# Fitting a nanobody to ribosomal protein uS5

How can one binder cover exposed hydrocarbon while satisfying the charges right beside it? That was the problem at this site on small ribosomal subunit protein uS5 from Nitrososphaerota, where nonpolar side chains on strands lay next to helices bearing arginine and lysine.

Here was the target: MPDLKSEVVDVGIIQKMTANGQSTRFKAMVAVGDKNGWLGIGKGKSKQMRIAIEKATNQAFLNVNPIKLGCGSWECRCDEKHSVPFKVNGKGGSVRIEIIPAPRGLGLVAGGKIKRLLELAGLKDAWTTAKGSTNTMNSTSQAVLDCLKHTFSQG

And here was the starting binder, a 120-residue nanobody: QVQLQESGGGSVQAGGSLRLSCVASGSIRIILLMDWYRQAPGKQRELVAGIDFRGGITYGDFVKGRFTISRDNAKNTVYLQMDSLKPEDTAVYYCAALIRGRDYYIPKYWGHGTQVTVSS

Structure prediction before any mutation:
């Protein structure tokens, strides 16, 4: 069984006017990963922040996905699972992300939100490009997961 | 990078009072949530009280009005006033906080705990 660790990735507030007055709810996004080829992402909402995080965490554990790690860099040509096996593309909403194999030791060349998700999945070295509104964690997380799922497409 | 330090624990007789404090220090932009938990030997850790950054307060069912949580945002400190203490309140009390620093992710921090002992 993978040793999955959870991390809160985003917390926000939802305020709506209802028939009974103003309603305040919290939203949370949690990512889970083992830093060795598994990543899950979940969301939750509640009037209590603690419960929103709990719901997001439970959802994340239910939505873990395997990722095929490998070495796709011609320059490296090692047997280690430090990068992606080949270039992958993914999308979420208007966000488009590309993850490109990189040699051992380069590190993750990515924006902070994308970088943390990739770290949790177990990627150590990669180039990334991103287009669209990467501030939105929902679309960004979908695009990252889509990329990582495609690591099995070329099998 | 962030540390939580509890204080104010100790021994009291049933019916007595204690005031716990938890101070957060380090790289803090905002404390999103600050909670008190307790754990008695052989039992699971349970929520005592919590306060979020908007002032929303939650109490565990067993509190029944005996405890009051409050905060001092200027000092990054949360207090738990415990009145009408019972022997069953004997436990290690832990401070926990969800704190946004300069990083994009939001780590949860735990203190080391403070012992509260209530004798009959």
């Amino acid at each position: 069984m993978p040793d999955l660790k959870s991390e809160v990735v985003d917390v926000g507030i939802i305020q709506k006017m209802t028939a009974n007055g103003q309603s305040t709810r919290f939203k949370a996004m949690v990512a889970v990963g083992d830093k060795n080829g598994w990543l899950g992402i979940g969301k939750g909402k509640s009037k209590q922040m603690r419960i929103a995080i709990e719901k997001a965490t439970n959802q994340a554990f239910l939505n873990v996905n395997p990722i095929k790690l490998g070495c796709g860099s011609w320059e490296c040509r090692c047997d280690e699972k430090h990068s992606v096996p080949f270039k992958v593309n993914g999308k979420g909403g208007s966000v488009r992300i590309e993850i490109i194999p990189a040699p051992r030791g380069l590190g993750l060349v990515a924006g902070g939100k994308i970088k943390r998700l990739l770290e949790l999945a177990g990627l150590k070295d990669a180039w990334t490009t991103a287009k669209g509104s990467t501030n939105t964690m929902n679309s960004t997380s979908q695009a990252v997961l889509d990329c990582l799922k495609h690591t099995f497409s070329q099998g | 990078q962030v540390q939580l330090q509890e204080s104010g624990g100790g021994s009291v007789q049933a019916g007595g009072s204690l005031r716990l404090s938890c101070v957060a220090s380090g790289s803090i932009r905002i404390i999103l949530l600050m909670d008190w938990y307790r754990q008695a030997p052989g039992k699971q850790r349970e929520l005592v009280a919590g306060i979020d950054f908007r002032g929303g307060i939650t109490y565990g069912d067993f509190v029944k009005g005996r405890f009051t949580i409050s905060r001092d945002n200027a000092k990054n400190t949360v207090y738990l006033q415990m009145d009408s203490l019972k022997p069953e309140d004997t436990a290690v009390y832990y401070c926990a906080a969800l704190i946004r620093g300069r990083d994009y992710y939001i780590p949860k921090y735990w203190g080391h705990g403070t012992q509260v002992t209530v004798s009959s």

I'll number each chain sequentially, with no antibody numbering scheme. Every structure here was modelled, and every verdict on binding was a prediction drawn from those models, with nothing measured.

## 1. Aspartate in place of Tyr104, valine in place of Ile106

The first candidate changed two CDR3 residues. Tyr104 had rested against the target's Gly112 and Lys113. Ile106 had touched target Val8, Asp10 and Val11, with a backbone hydrogen bond to Val8.

So here was the deal: this variant was predicted to bind far worse, and the starting design remained the running best. The binder could not be placed reliably. Lost nonpolar contact was a plausible cause, but this pair alone couldn't apportion the blame.

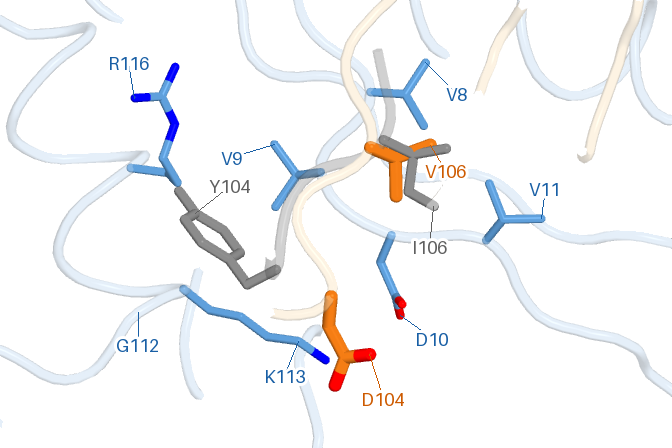
Aspartate in place of Tyr104 and valine in place of Ile106 near target Val8 and Lys113, with old side chains gray, new ones orange and target residues blue. These views use one predicted model apiece and draw its polar contacts as dashes; only those that persist from model to model count as bonds in the text.

## 2. Valine in place of Ile106

Next came the valine alone, shortening the side chain that lay over target Val8, Asp10 and Val11.

Predicted recognition of the target was poorer, and the change was dropped. Valine kept the backbone bond but lost the packing, suggesting that isoleucine's extra carbon supplied useful reach. The milder setback also implied that aspartate at 104 had added to the previous loss.

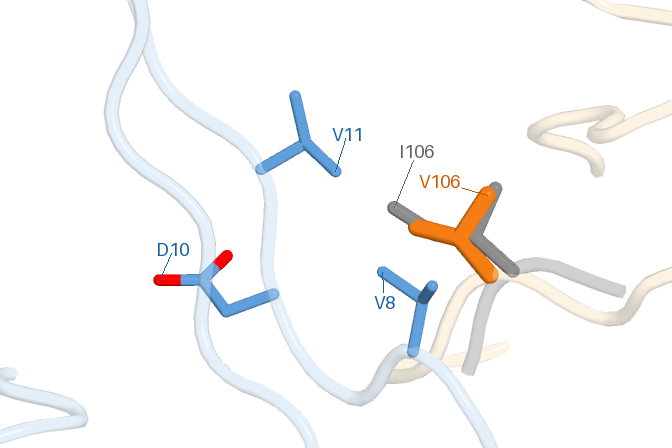
Valine in place of Ile106, beside target Val8, Asp10 and Val11.

## 3. Phenylalanine in place of Pro107

This candidate put an aromatic ring in CDR3, where proline had made no lasting contact with the target.

Its computed affinity was essentially unaltered, so the running best stood. The ring only grazed target Arg116. Binder Arg100 gained a salt bridge to target Asp10, and binder Tyr105 took over from Tyr104 against target Gly112, but the backbone bond to target Val8 disappeared. Gains and losses may have cancelled.

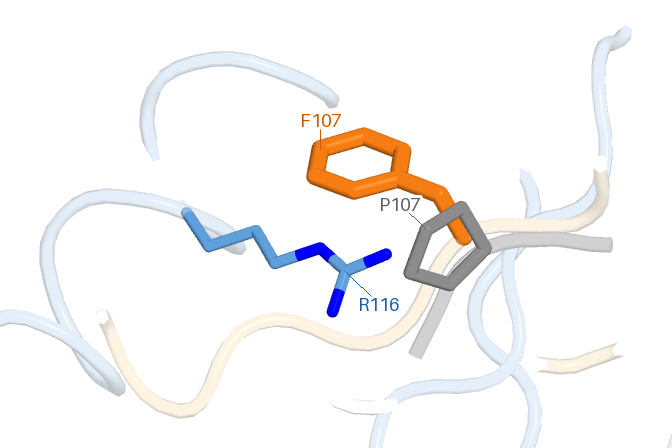
Phenylalanine in place of Pro107, with target Arg116.

## 4. Glutamate in place of Tyr105, valine in place of Ile106

In CDR3, Tyr105 had merely brushed target Glu7 and Val8, while Ile106 covered target Val8, Asp10 and Val11.

The pair's predicted affinity fell far below that of the running best, and neither change was kept. No dependable pose emerged to explain it. Valine alone had cost less, so glutamate apparently added a penalty in this particular setting.

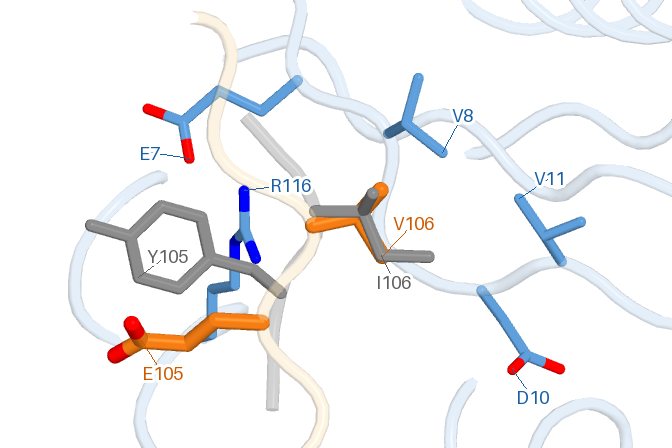
Glutamate in place of Tyr105 and valine in place of Ile106, with target Glu7, Val8 and Arg116.

## 5. Alanine in place of Arg54

Over in CDR2, Arg54 had leaned on target Thr24 and Phe26. Alanine cut that long, charged side chain back to a methyl group.

The change greatly increased the binder's predicted affinity, making this candidate the running best. Alanine still touched both partners. Binder Ile30 and Leu32 now reached target Ile13, and binder Asp52 hydrogen-bonded to the backbone of target Met49, although binder Phe53 lost contact with that methionine. Removing bulk probably let the neighbouring loops settle more snugly.

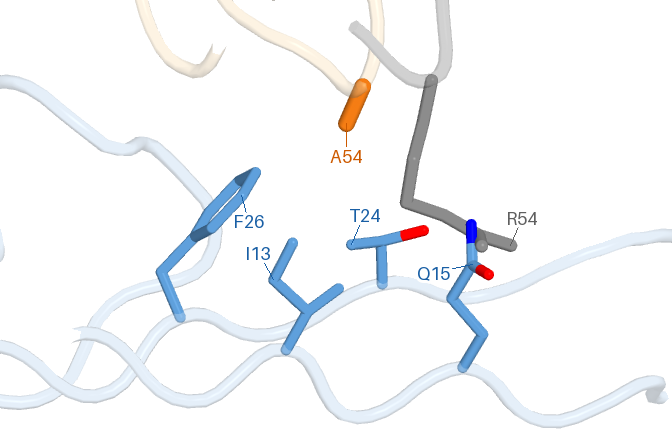
Alanine in place of Arg54, with target Ile13, Thr24 and Phe26.

## 6. Phenylalanine in place of Leu98

With Ala54 carried forward, this candidate enlarged a CDR3 leucine that sat against target Val8.

The upshot was that it was expected to bind worse, so leucine stayed. The ring touched target Val8 and Ile53, and binder Thr58 gained a hydrogen bond to target Gln48, while binder Ile30 left target Ile13. Those contacts didn't readily explain the decline; perhaps the rigid ring fitted awkwardly.

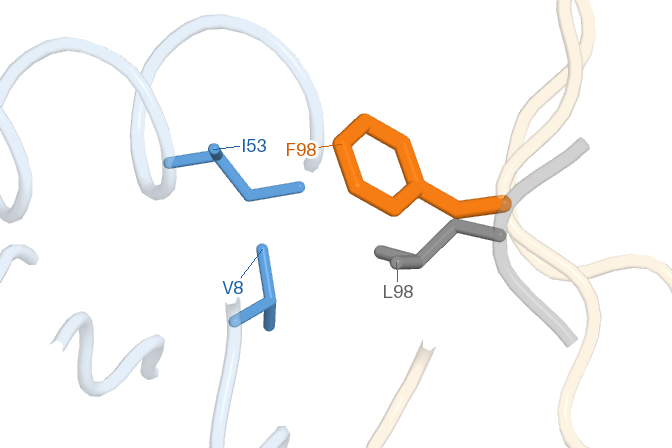
Phenylalanine in place of Leu98, with target Val8 and Ile53.

## 7. Glutamate in place of Tyr105, phenylalanine in place of Pro107

Two familiar CDR3 changes now came together. In the running best, Tyr105 lay against target Arg116, and Pro107 had no consistent partner.

Modelled recognition was better, and this candidate became the running best. Target Arg116 formed a salt bridge with the binder's Glu105, packed against its Phe107 and hydrogen-bonded to its Ile106 backbone. Surrounding the arginine apparently outweighed losing the backbone bond to target Val8, along with the contacts of binder Ile30 and Tyr104 with target Ile13 and Gly112, respectively. Neither change was tested alone alongside Ala54, so the credit belonged to the pair.

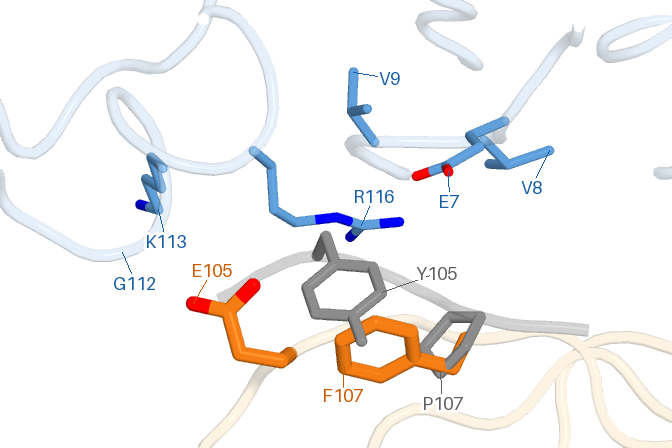
Glutamate in place of Tyr105 and phenylalanine in place of Pro107, with target Val8, Gly112 and Arg116.

## 8. Leucine in place of Ala54

Back in CDR2, a larger hydrocarbon replaced the methyl group touching target Thr24 and Phe26.

Predicted affinity was compromised, and alanine was retained. Leucine held on to target Phe26 but lost Thr24. Binder Leu32 shifted from target Ile13 to Met49, and binder Ile106 picked up target Val8. With both arginine and leucine trailing alanine, small size looked like the relevant property.

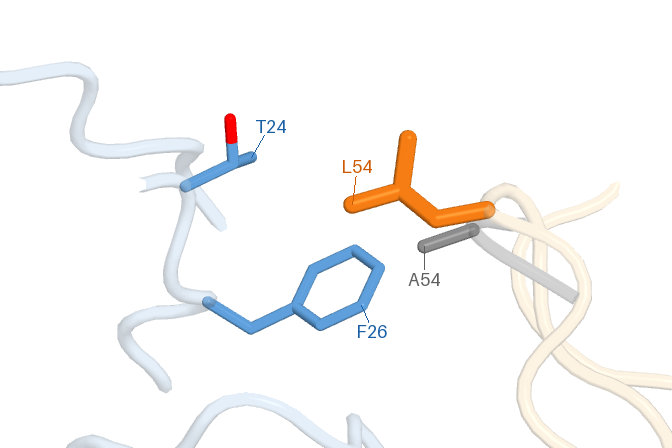
Leucine in place of Ala54, beside target Thr24 and Phe26.

## 9. Isoleucine in place of Leu32, phenylalanine in place of Leu98

Leu32 in CDR1 had covered target Val11 and Ile13, while Leu98 in CDR3 met target Val8.

Against the running best, computed affinity was sharply diminished, and both leucines stayed. Binder Ile32 kept target Val11 but traded Ile13 for Met49, and the new ring again touched target Val8 and Ile53. Moving the branch point at 32 may have compounded the ring's penalty, though isoleucine was never tried alone.

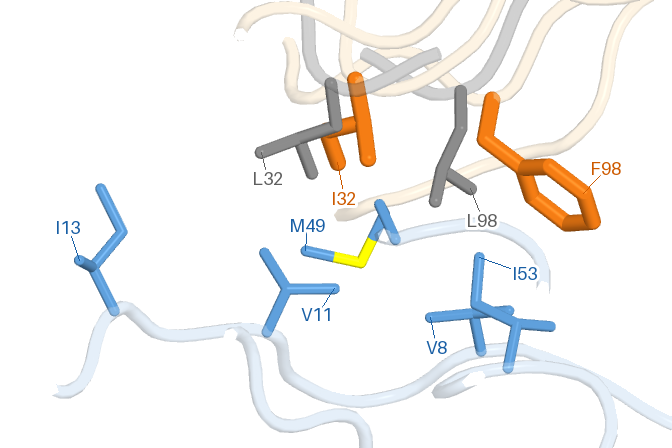
Isoleucine in place of Leu32 and phenylalanine in place of Leu98, with target Val8, Val11, Ile13, Met49 and Ile53.

## 10. Proline in place of Leu33, valine in place of Phe107

Each outgoing residue had rested on a target arginine: Leu33 of CDR1 on Arg50, and Phe107 of CDR3 on Arg116.

Together, the changes greatly decreased predicted affinity and were discarded. The model offered no trustworthy arrangement of the complex. Proline might have distorted CDR1, and valine might have been too short to replace the ring, but their effects couldn't be separated.

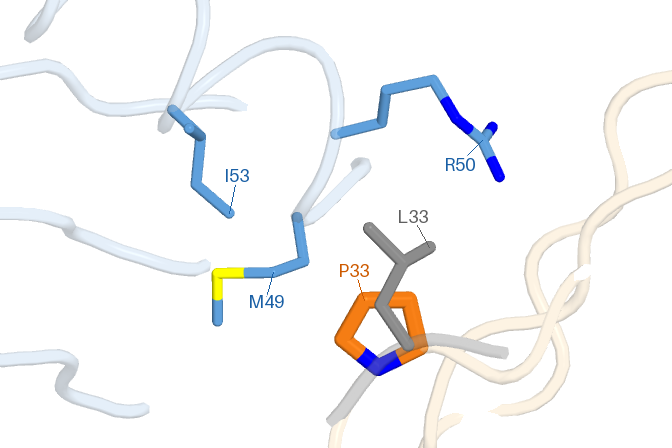
Proline in place of Leu33, with target Met49, Arg50 and Ile53.

## 11. Glutamate in place of Asp52

This CDR2 change kept the charge and added one carbon. Aspartate had touched target Phe26 and Met49 and hydrogen-bonded to the latter's backbone.

Here was how it went: the variant was predicted to bind worse and was set aside. Glutamate bonded to the backbones of target Met49 and Arg50 and packed on Gln48 and Met49, while binder Arg100 gained a salt bridge to target Asp10. However, binder Leu32, Phe53 and Ala54 lost target Ile13, Phe26 and Thr24, respectively. The longer acid seemed to gain polar bonds at the expense of nearby packing.

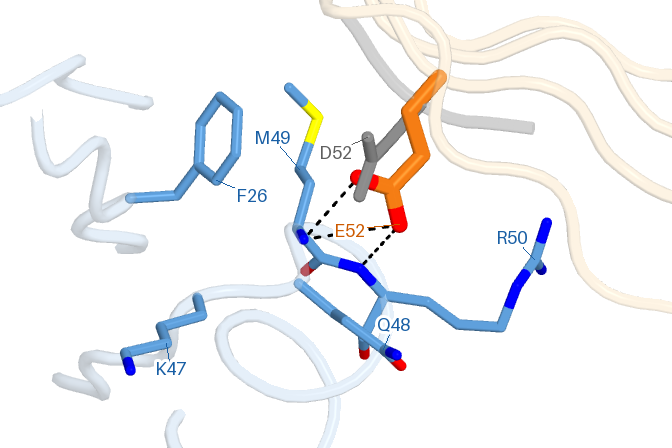
Glutamate in place of Asp52, with target Phe26, Gln48, Met49 and Arg50.

## 12. Serine in place of Leu98, methionine in place of Arg100

Within CDR3, Leu98 had contacted target Val8, and Arg100 had donated a hydrogen bond to the backbone of target Val11.

Predicted recognition was far poorer, leaving the running best unchanged. Serine found no stable partner, and methionine lay against target Val11 without the hydrogen bond. Binder Leu32 and Ile106 gained contacts with target Met49 and Val8, respectively, apparently too little compensation. Either change, or both, could have driven the loss.

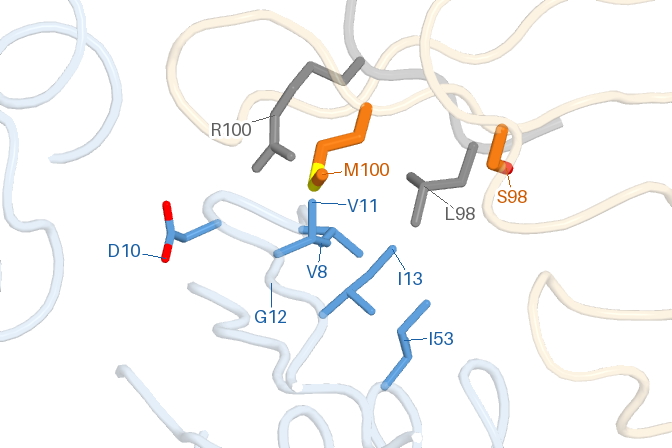
Serine in place of Leu98 and methionine in place of Arg100, with target Val8, Asp10 and Val11.

## 13. Glycine in place of Asp35

This candidate removed the CDR1 carboxylate that formed a salt bridge with target Arg50.

Computed affinity was severely compromised, so aspartate stayed. No convincing pose remained. The charge pair was probably an anchor, although glycine's flexibility could also have unsettled the binder itself.

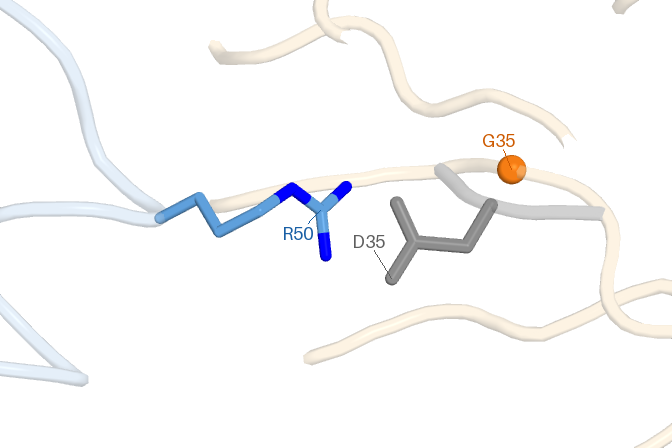
Glycine in place of Asp35, with the variant laid onto the earlier design's pose beside target Arg50.

## 14. Valine in place of Leu33

Here a shorter side chain replaced the CDR1 leucine lying along target Arg50.

Expected affinity was diminished relative to the running best, and the change was dropped. Valine touched target Met49 instead of Arg50, and binder Leu32 also moved to that methionine, leaving target Ile13. Leucine's length likely helped it reach the arginine.

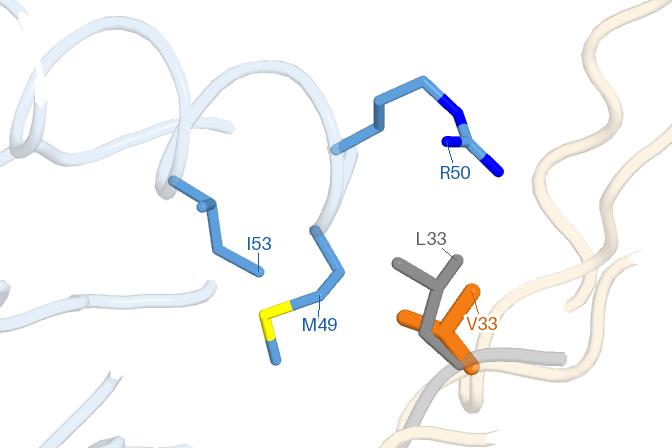
Valine in place of Leu33, with target Met49, Arg50 and Ile53.

## 15. Serine in place of Ile106

A small polar residue replaced the CDR3 isoleucine, whose side chain covered target Asp10 and Val11 while its backbone bonded to target Arg116.

This change decreased the binder's modelled affinity and was not kept. The backbone bond survived and binder Ile30 regained target Ile13, but the packing at 106 vanished. As with valine earlier, a backbone bond seemed unable to make up for missing hydrocarbon.

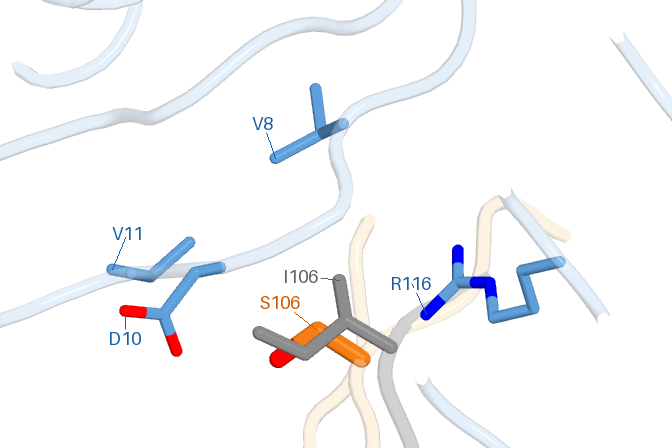
Serine in place of Ile106, with target Asp10, Val11 and Arg116.

## 16. Glycine in place of Asp52

This change deleted the CDR2 side chain that touched target Phe26 and Met49 and bonded to the methionine's backbone.

The story here was much weaker predicted binding, and the running best held. The binder adopted a different pose, with Gly52 only skimming target Trp38 and Val64. Taken with the glutamate result, this suggested that aspartate helped position the binder by presenting an acid at a suitable distance.

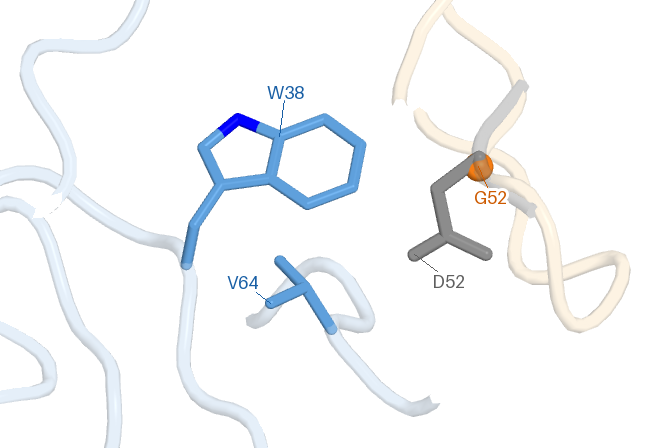
Glycine in place of Asp52, with the old binder laid onto the new pose near target Trp38 and Val64.

## What the predictions favored

The best design overall was candidate 7, carrying alanine in place of Arg54, glutamate in place of Tyr105 and phenylalanine in place of Pro107. It was predicted to bind far better than the start, with a confidently modelled interface.

Its sequence was: QVQLQESGGGSVQAGGSLRLSCVASGSIRIILLMDWYRQAPGKQRELVAGIDFAGGITYGDFVKGRFTISRDNAKNTVYLQMDSLKPEDTAVYYCAALIRGRDYEIFKYWGHGTQVTVSS

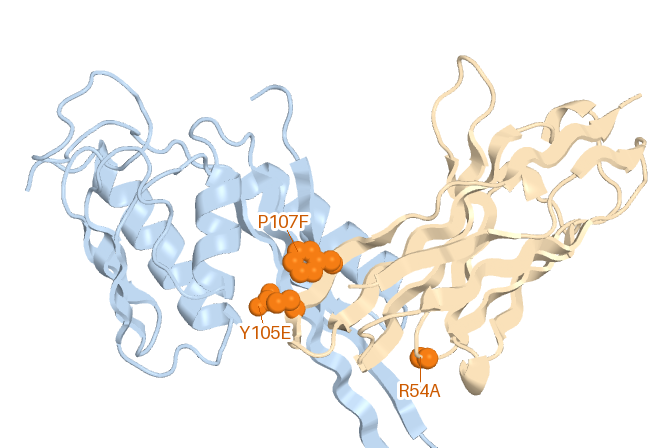
The whole final complex, with the target pale blue, the binder pale orange and side chains that differ from the start as orange spheres.

So what did this target want? The predictions favored giving two of its arginines both an acid and a nonpolar neighbour. Target Arg50 paired with binder Asp35, flanked by Leu33, Thr58 and framework Leu47. Target Arg116 paired with binder Glu105, accompanied by Phe107.

Along the target's strands, they favored closely fitted side chains on the binder: leucine at 32 and 98, isoleucine at 106 and a small alanine at 54 beside Phe53. Binder Asp52 and Arg100 supplied hydrogen bonds to the target's backbone.

The changes to avoid, by these predictions, were adding bulk at binder positions 54 or 98, shortening 33 or 106, lengthening the acid at 52, and stripping the acid from 35 or 52.